# Designing an antibody Fv against a DUF1659 protein

The target is a DUF1659 domain-containing protein from Thermotogota: MGLNDPVNVDLTQKVAVLILDTGVLKNEKPVLKRIRFPVLSTATNQQVYDAAYALAEYTEYSVYDIEIQNMDSLDPID

The starting Fv, numbered sequentially along each chain: VH: EVQLQQSGPVLVKPGASVKISCKASGYTFTDSFMHWVRQSNGKSLEWIGRIDPEDGEASYKHNFKDKASLTVDKSSSTAYMELHSLTSEDSAVYYCARLPLDYWGQGTTLTVSS VL: QAVVTQESALTTSPGETVTLTCRSSTGAITESTPANWVQEKPDHLFTGLIAGTSIQLPGVPARFSGSLIGDKAALTITGAQTEDEAIYFCALWIDKEFVFGGGTKLTVL

Modelled complex:
Amino acid sequence: MGLNDPVNVDLTQKVAVLILDTGVLKNEKPVLKRIRFPVLSTATNQQVYDAAYALAEYTEYSVYDIEIQNMDSLDPID
Amino acid sequence: EVQLQQSGPVLVKPGASVKISCKASGYTFTDSFMHWVRQSNGKSLEWIGRIDPEDGEASYKHNFKDKASLTVDKSSSTAYMELHSLTSEDSAVYYCARLPLDYWGQGTTLTVSS
Amino acid sequence: QAVVTQESALTTSPGETVTLTCRSSTGAITESTPANWVQEKPDHLFTGLIAGTSIQLPGVPARFSGSLIGDKAALTITGAQTEDEAIYFCALWIDKEFVFGGGTKLTVL
Repeated sequence: MGLNDPVNVDLTQKVAVLILDTGVLKNEKPVLKRIRFPVLSTATNQQVYDAAYALAEYTEYSVYDIEIQNMDSLDPID
Repeated sequence: EVQLQQSGPVLVKPGASVKISCKASGYTFTDSFMHWVRQSNGKSLEWIGRIDPEDGEASYKHNFKDKASLTVDKSSSTAYMELHSLTSEDSAVYYCARLPLDYWGQGTTLTVSS
Repeated sequence: QAVVTQESALTTSPGETVTLTCRSSTGAITESTPANWVQEKPDHLFTGLIAGTSIQLPGVPARFSGSLIGDKAALTITGAQTEDEAIYFCALWIDKEFVFGGGTKLTVL
């Protein structure tokens, strides 16, 4: 692996982040909890959103936000 | 891969307390809530409670709140359940399972002999 | 307290479609009382299949699907295989608690 080698992008990990509102305020800001769960690299944004909302129904908290974290490898082309 | 490894079987007398461990590996321990469930011989599963390993906040089914105490040790990625004032009715296999119940520990058999 | 009821046993054959059901004593199962389906195989091996009533968990074979049918939650196995012989538990999240059914023993002959 060297400088200026051409590369491919390889999506190796996709993680959904469910951000929950506890209903508690601190310094007039909501106190949040985060649940992270891996999803298939092929999952669509709508599938991730729907799964995160379904997961939130197993908690006493409401959904504050839903994020996706992607981690990609840059693999050299030989 | 994700594994929840529980402590071994326990045989105790009525009135005792025990502490069951559940060591998590293959994922970030604080990313998900940990649930505890028991299965009595020939019975359905009973939910005991859950703990958020990020801050140690726990909640319990009403009939277990004086029976069980849930804690975590983040440095060892281990969840614990302590059971108090045991009776023969507490004899069961106890499981940890992470939210959304996709991975379960192998179970810990607790026998309370009269 | 809520009681969750499942068939005690069902028998199917390889390649057939079988549907397991889950009913709540408190009323119709809805999206606010989401169902979870868990498989128990020999040696106390528990594995999650479905969460949120219809969300297939990662690694679960495509033949497993979850839905609502009328007032019940359902687990459907489309094209059952001999390895699907197991006990299947339904769990509902009701009033901040999981409530489990008695489990359905599925036999595949």

All structures and binding effects described here are computed predictions rather than measurements.

## 1. Heavy-chain P100E

Problem: P100, in CDR-H3, rests against target L55. Would glutamate be predicted to tighten or loosen the grip?

Solution: Loosen it. The mutant has no reliable modelled pose, so contacts cannot explain why.

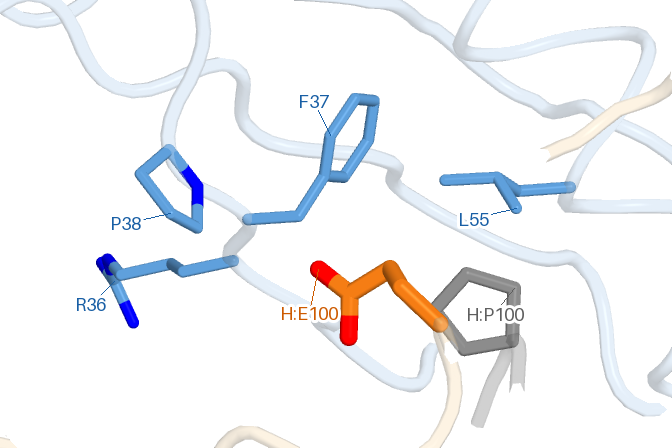
Heavy-chain P100E near target F37 and L55, with the old side chain gray, the new one orange and target residues blue. Dashes in these pictures mark polar contacts in a single prediction; only those that persist from model to model count as bonds in the text.

## 2. Heavy-chain F33S and R50K, light-chain S32D and N36D

Problem: Heavy-chain F33 lies against target K33, I35 and T59, and R50 pairs with target E60. Light-chain S32 and N36 graze target E57 and Y58, respectively. Is this set predicted to be affinity-enhancing, affinity-reducing or affinity-neutral?

Solution: Affinity-reducing. The pose is again uncertain, and no single mutation can be blamed.

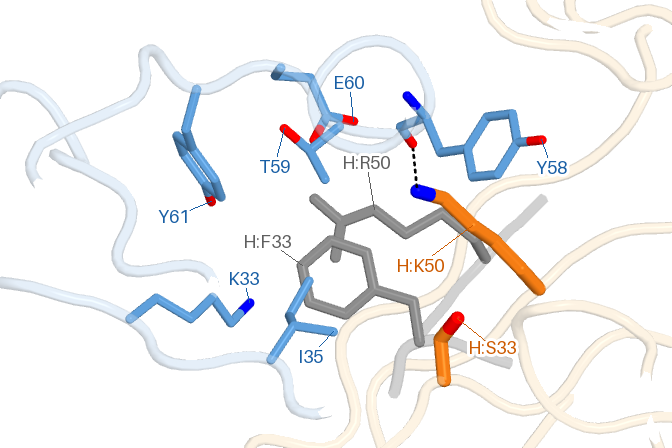
Heavy-chain F33S and R50K with target K33, I35, T59 and E60.

## 3. Heavy-chain D55N

Problem: D55, in CDR-H2, has no stable target contact. Does asparagine leave predicted binding better or worse?

Solution: Neither; it looks about equal. N55 only brushes target Y61, suggesting that this charge matters little. The starting Fv remains the working design.

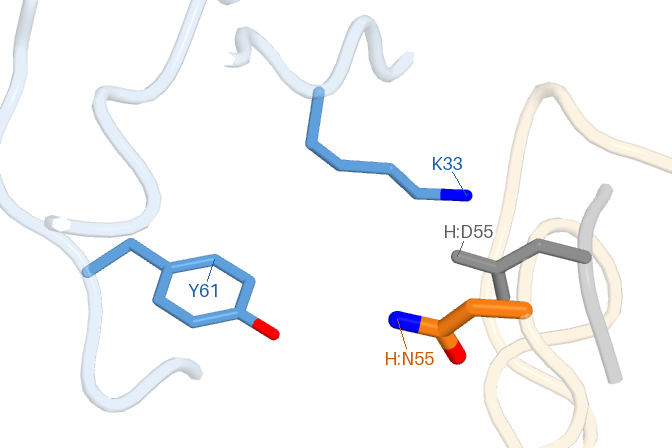
Heavy-chain D55N with target K33 and Y61.

## 4. Heavy-chain D31E, D55W and P100E, light-chain I55M

Problem: Heavy-chain D31 holds target R36 through a salt bridge and a backbone hydrogen bond, D55 lacks a partner, and P100 touches target L55. Light-chain I55 touches target A51. Is predicted binding better, worse or the same?

Solution: Better, and this becomes the working design. Heavy-chain E31 bridges to both target R34 and R36, W55 covers target T22, V31 and K33, and E100 still meets target L55. Light-chain M55 reaches target F37, A51 and L55. Longer reach and added nonpolar contact probably help, though no mutation is isolated. P100E, unfavorable alone, comes along.

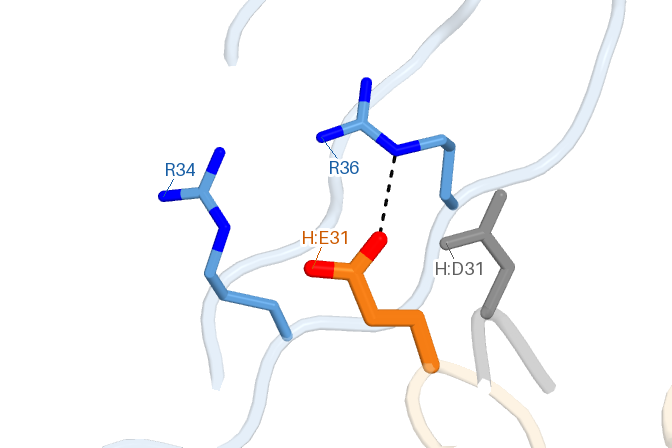
Heavy-chain D31E with target R34 and R36.

## 5. Heavy-chain D52T, light-chain N36G

Problem: Heavy-chain D52 forms a salt bridge with target K33, and light-chain N36 hydrogen-bonds to target Y58. Would these mutations tighten or loosen the modelled grip?

Solution: Loosen it greatly. Neither replacement keeps a stable contact, and heavy-chain E31 loses its bridge to target R34. Removing polar anchors from both chains probably explains the drop, in unknown shares.

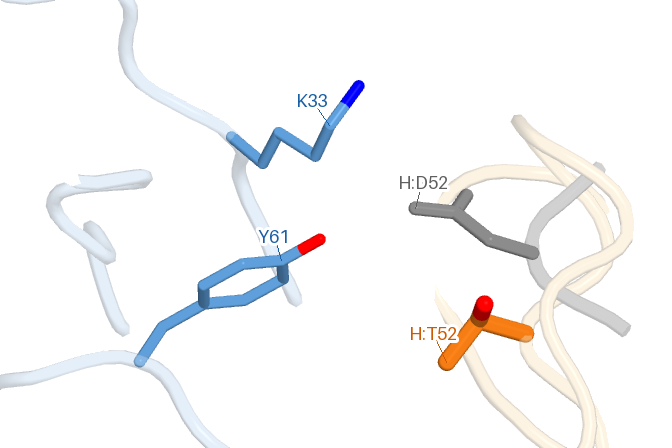
Heavy-chain D52T with target K33 and Y61.

## 6. Light-chain G52R

Problem: The backbone of G52, in CDR-L2, hydrogen-bonds to target Y58. How would you categorise arginine's predicted effect on affinity?

Solution: Affinity-reducing. R52 touches target F37 and A51 and bonds to the backbone of target P38, but the Y58 bond disappears. Light-chain M55 also loses target F37 and A51, so the bulky arginine seems to displace a useful neighbor.

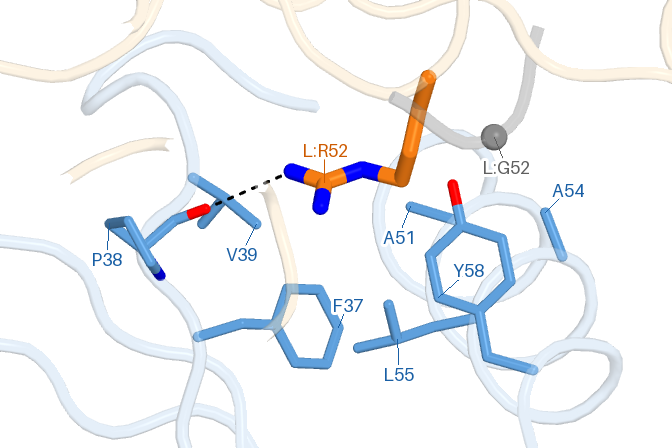
Light-chain G52R with target F37, P38, A51 and Y58.

## 7. Heavy-chain E31S, light-chain I29V

Problem: Heavy-chain E31 pairs with target R34 and R36, while light-chain I29 makes no lasting contact. Is the mutant expected to bind better or worse than the working design?

Solution: Worse. S31 keeps the backbone bond and packing with target R36 but cannot form salt bridges. That is the likelier cause, since V29 also stays off the target.

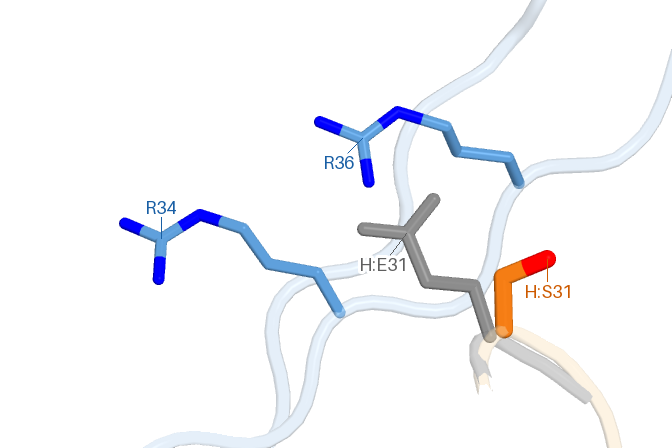
Heavy-chain E31S with target R34 and R36.

## 8. Light-chain S32A and L57I

Problem: S32, in CDR-L1, grazes target E57, and L57, in CDR-L2, grazes target L40. Is predicted binding better, worse or the same?

Solution: Better, and both mutations join the working design. A32 still only grazes E57, I57 has no stable contact, and light-chain W93 now lies against target E57. These shifts do not clearly explain the gain.

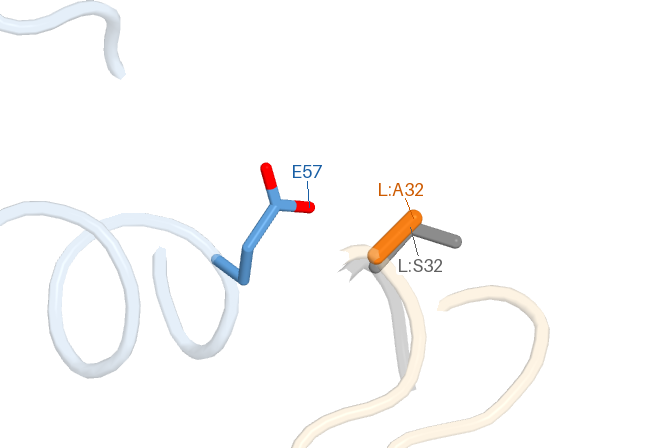
Light-chain S32A with target E57.

## 9. Heavy-chain R50Y, light-chain F98Y

Problem: Heavy-chain R50 pairs with target E60 and bonds to the backbone of target Y58, a residue that light-chain F98 also touches. Would two tyrosines tighten or loosen the predicted grip?

Solution: Neither, likely, so the working design stands. Y50 loses the arginine's contacts, while Y98 stays against Y58. The R50 interactions may be dispensable, or offset by changes such as heavy-chain L99 meeting target I35.

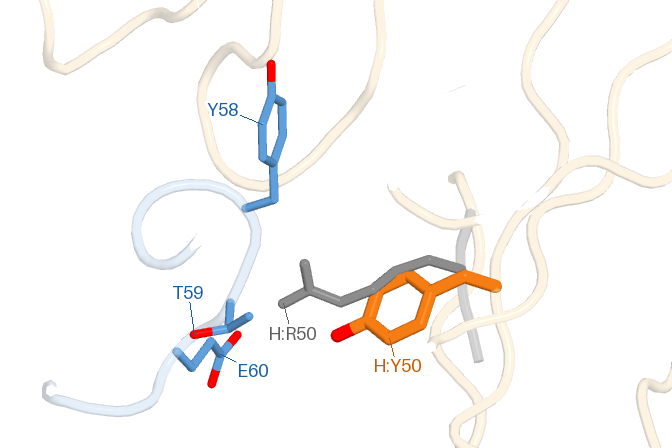
Heavy-chain R50Y with target Y58, T59 and E60.

## 10. Light-chain P34V

Problem: P34, in CDR-L1, sits against A54, E57 and Y58 on the target's helix. Is valine predicted to enhance affinity, reduce it or be neutral?

Solution: Strongly affinity-reducing. V34 touches the same residues, but light-chain N36 loses its packing against target Y58, and light-chain G52 its hydrogen bond there. Proline's rigid ring probably shapes the site around that tyrosine.

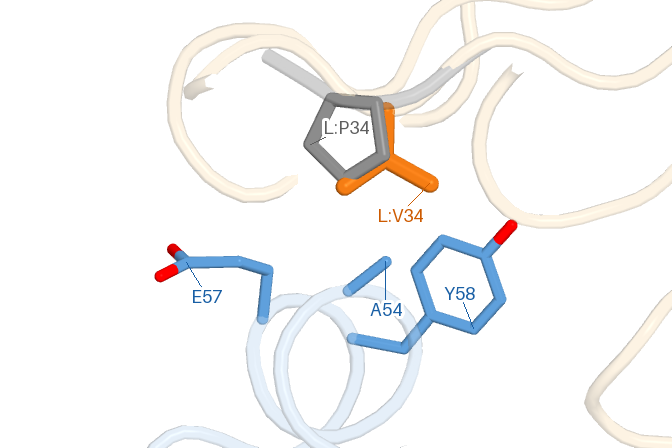
Light-chain P34V with target A54, E57 and Y58.

## 11. Heavy-chain E31D

Problem: E31, in CDR-H1, now lies against target R34 and R36, with a salt bridge to R36. Does aspartate leave predicted binding better or worse?

Solution: Worse. D31 preserves the R36 interactions but no longer reaches R34. With charge unchanged, glutamate's extra methylene appears to matter.

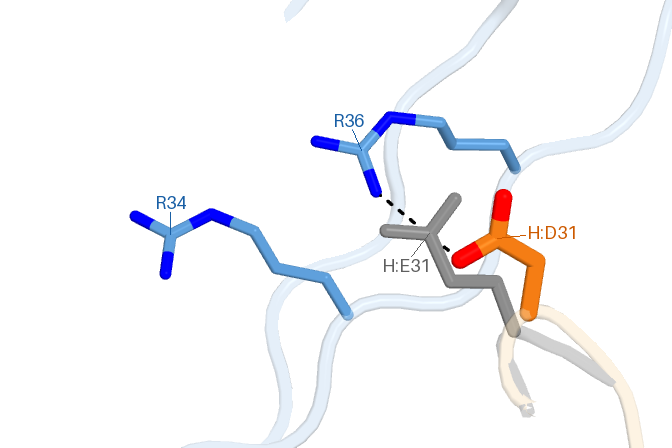
Heavy-chain E31D with target R34 and R36.

## 12. Heavy-chain S32Y, light-chain E31K

Problem: Heavy-chain S32 brushes target K33 and I35, and light-chain E31 brushes target E57. Is the mutant's expected binding better, worse or the same?

Solution: Worse. Y32 meets target I35 and bonds to the backbone of target R36, but heavy-chain F33 loses target K33 and I35, and heavy-chain E31 loses its backbone-to-backbone bond. Light-chain K31 only skims target D50 and E57. The tyrosine may crowd its loop, though it is not tested alone.

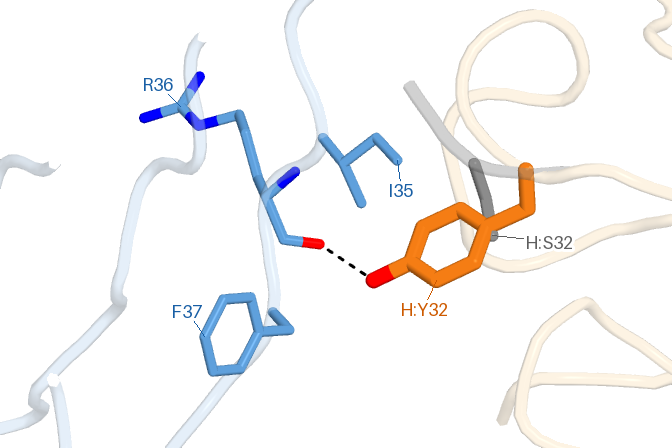
Heavy-chain S32Y with target I35, R36 and F37.

## 13. Heavy-chain E31D and S32N

Problem: E31 spans target R34 and R36, while S32 lightly touches target K33 and I35. Would this pair tighten or loosen the computed grip?

Solution: Loosen it. N32 makes a backbone bond to target K33, but D31 misses R34, and heavy-chain W55 loses target T22 and K33. E31D is unfavorable alone, so asparagine's own effect is unclear.

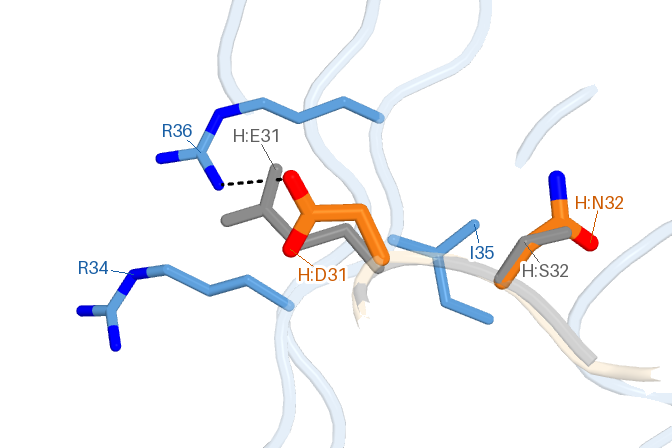
Heavy-chain E31D and S32N with target R34, I35 and R36.

## 14. Heavy-chain E100P, light-chain P34D

Problem: Heavy-chain E100 touches target L55, and light-chain P34 touches target A54, E57 and Y58. Which category fits the predicted change in affinity?

Solution: Affinity-reducing. Both replacements keep those contacts, but light-chain G52 loses its bond to target Y58, as with P34V. This again hints at a structural role for light-chain P34, although two mutations are involved.

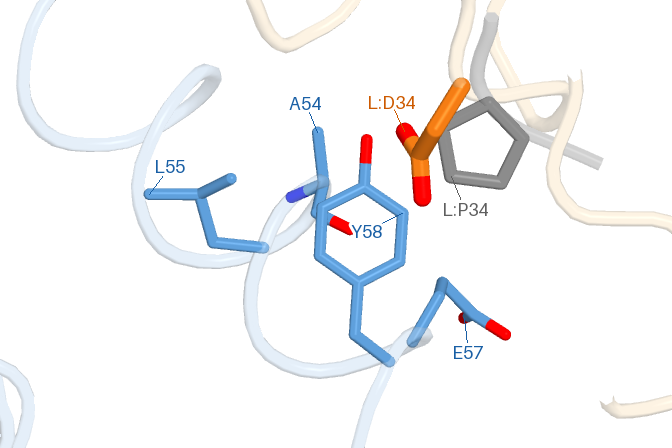
Light-chain P34D with target A54, E57 and Y58.

## 15. Heavy-chain E31D, W55D and E100P, light-chain M55I

Problem: These restore the starting residues. Heavy-chain E31 touches target R34 and R36, W55 covers target T22, V31 and K33, and E100 meets target L55. Light-chain M55 touches target F37, A51 and L55. Is predicted binding better or worse?

Solution: Worse. Heavy-chain D55 forms a salt bridge with target K33, but the mutated positions give up target R34, T22, V31 and F37. The broader coverage seems worth more than that ion pair.

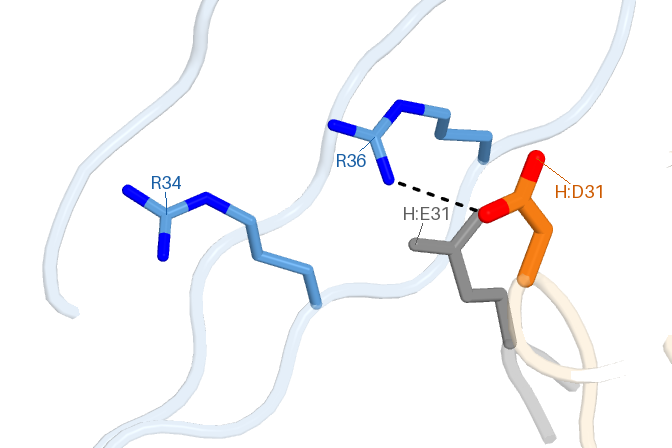
Heavy-chain E31D with target R34 and R36.

## 16. Heavy-chain E31W

Problem: E31 sets a negative charge beside target R34 and R36. With tryptophan, is modelled binding better, worse or the same?

Solution: Far worse. W31 keeps the backbone bond and packing with R36 but loses the salt bridge and the R34 contact. Heavy-chain W55 also slips off target K33, and light-chain G52 loses its bond to target Y58. Added bulk probably compounds the missing charge.

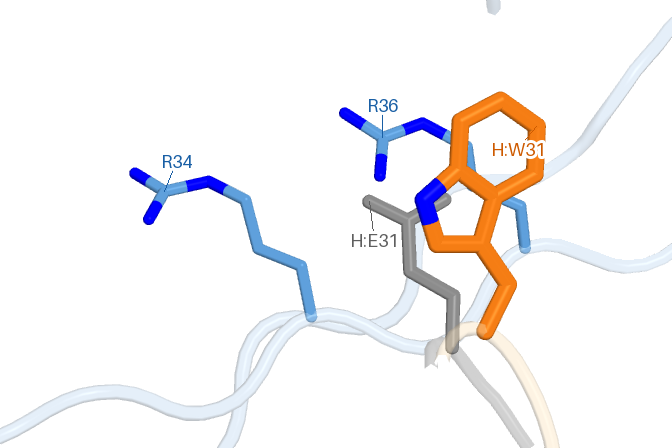
Heavy-chain E31W with target R34 and R36.

## 17. Heavy-chain D102S

Problem: D102, in CDR-H3, has no stable target contact. Would serine tighten or loosen the predicted grip?

Solution: Tighten it, and the mutation is kept. S102 also stays off the target, but heavy-chain L99 now meets target F37, and heavy-chain E100 meets target Y58. Light-chain K96 replaces heavy-chain R50 as the salt-bridge partner of target E60. The benefit is presumably indirect, perhaps through a resettled loop.

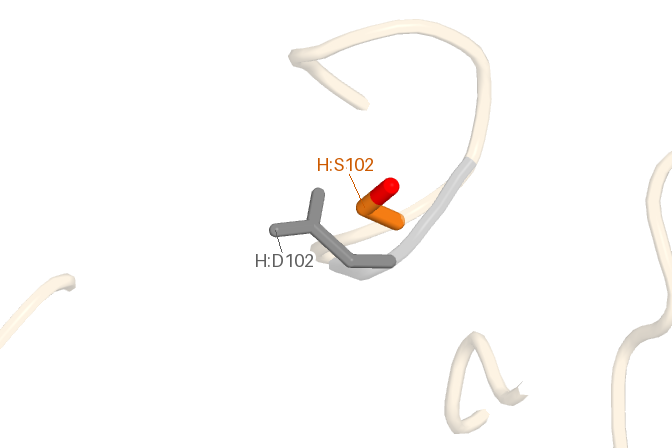
Heavy-chain D102S, with no target residue close enough to be drawn.

## What this target wants

The best design comes from mutant 17 and is predicted to bind far better than the start, with a confidently modelled interface. It carries heavy-chain D31E, D55W, P100E and D102S, and light-chain S32A, I55M and L57I.

Final sequence: VH: EVQLQQSGPVLVKPGASVKISCKASGYTFTESFMHWVRQSNGKSLEWIGRIDPEWGEASYKHNFKDKASLTVDKSSSTAYMELHSLTSEDSAVYYCARLELSYWGQGTTLTVSS VL: QAVVTQESALTTSPGETVTLTCRSSTGAITEATPANWVQEKPDHLFTGLIAGTSMQIPGVPARFSGSLIGDKAALTITGAQTEDEAIYFCALWIDKEFVFGGGTKLTVL

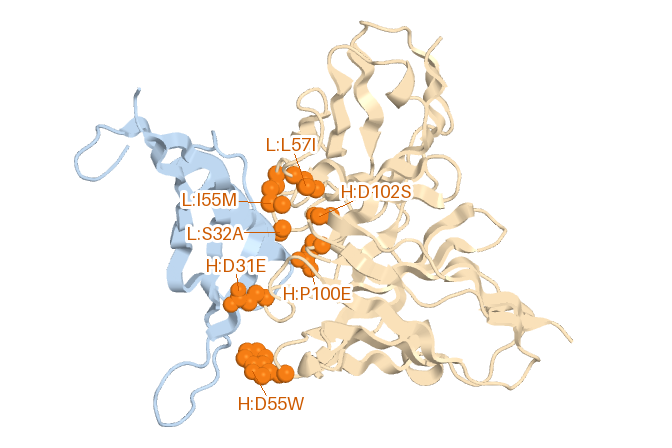
The final complex, with the target pale blue, the binder pale orange and side chains that differ from the start as orange spheres.

Along the target's basic strand, the predictions favor acidic partners: heavy-chain E31, long enough to reach both R34 and R36, and probably heavy-chain D52 for K33. Shorter or uncharged residues at heavy-chain 31 fare worse, tryptophan especially.

Around target Y58, they favor a close-fitting site, with rigid P34, tiny G52, hydrogen-bonding N36 and aromatic W93 and F98, all on the light chain. Replacing that proline or crowding that glycine is best avoided.

Nonpolar coverage also appears useful: heavy-chain F33 on target I35 and T59, heavy-chain W55 on target T22, V31 and K33, and light-chain M55 on target F37, A51 and L55. Support for these comes only from combined mutations. Away from direct contact, the predictions favor serine over aspartate at heavy-chain 102. Throughout, they disfavor new contacts that come at the cost of a neighbor's hold on the target.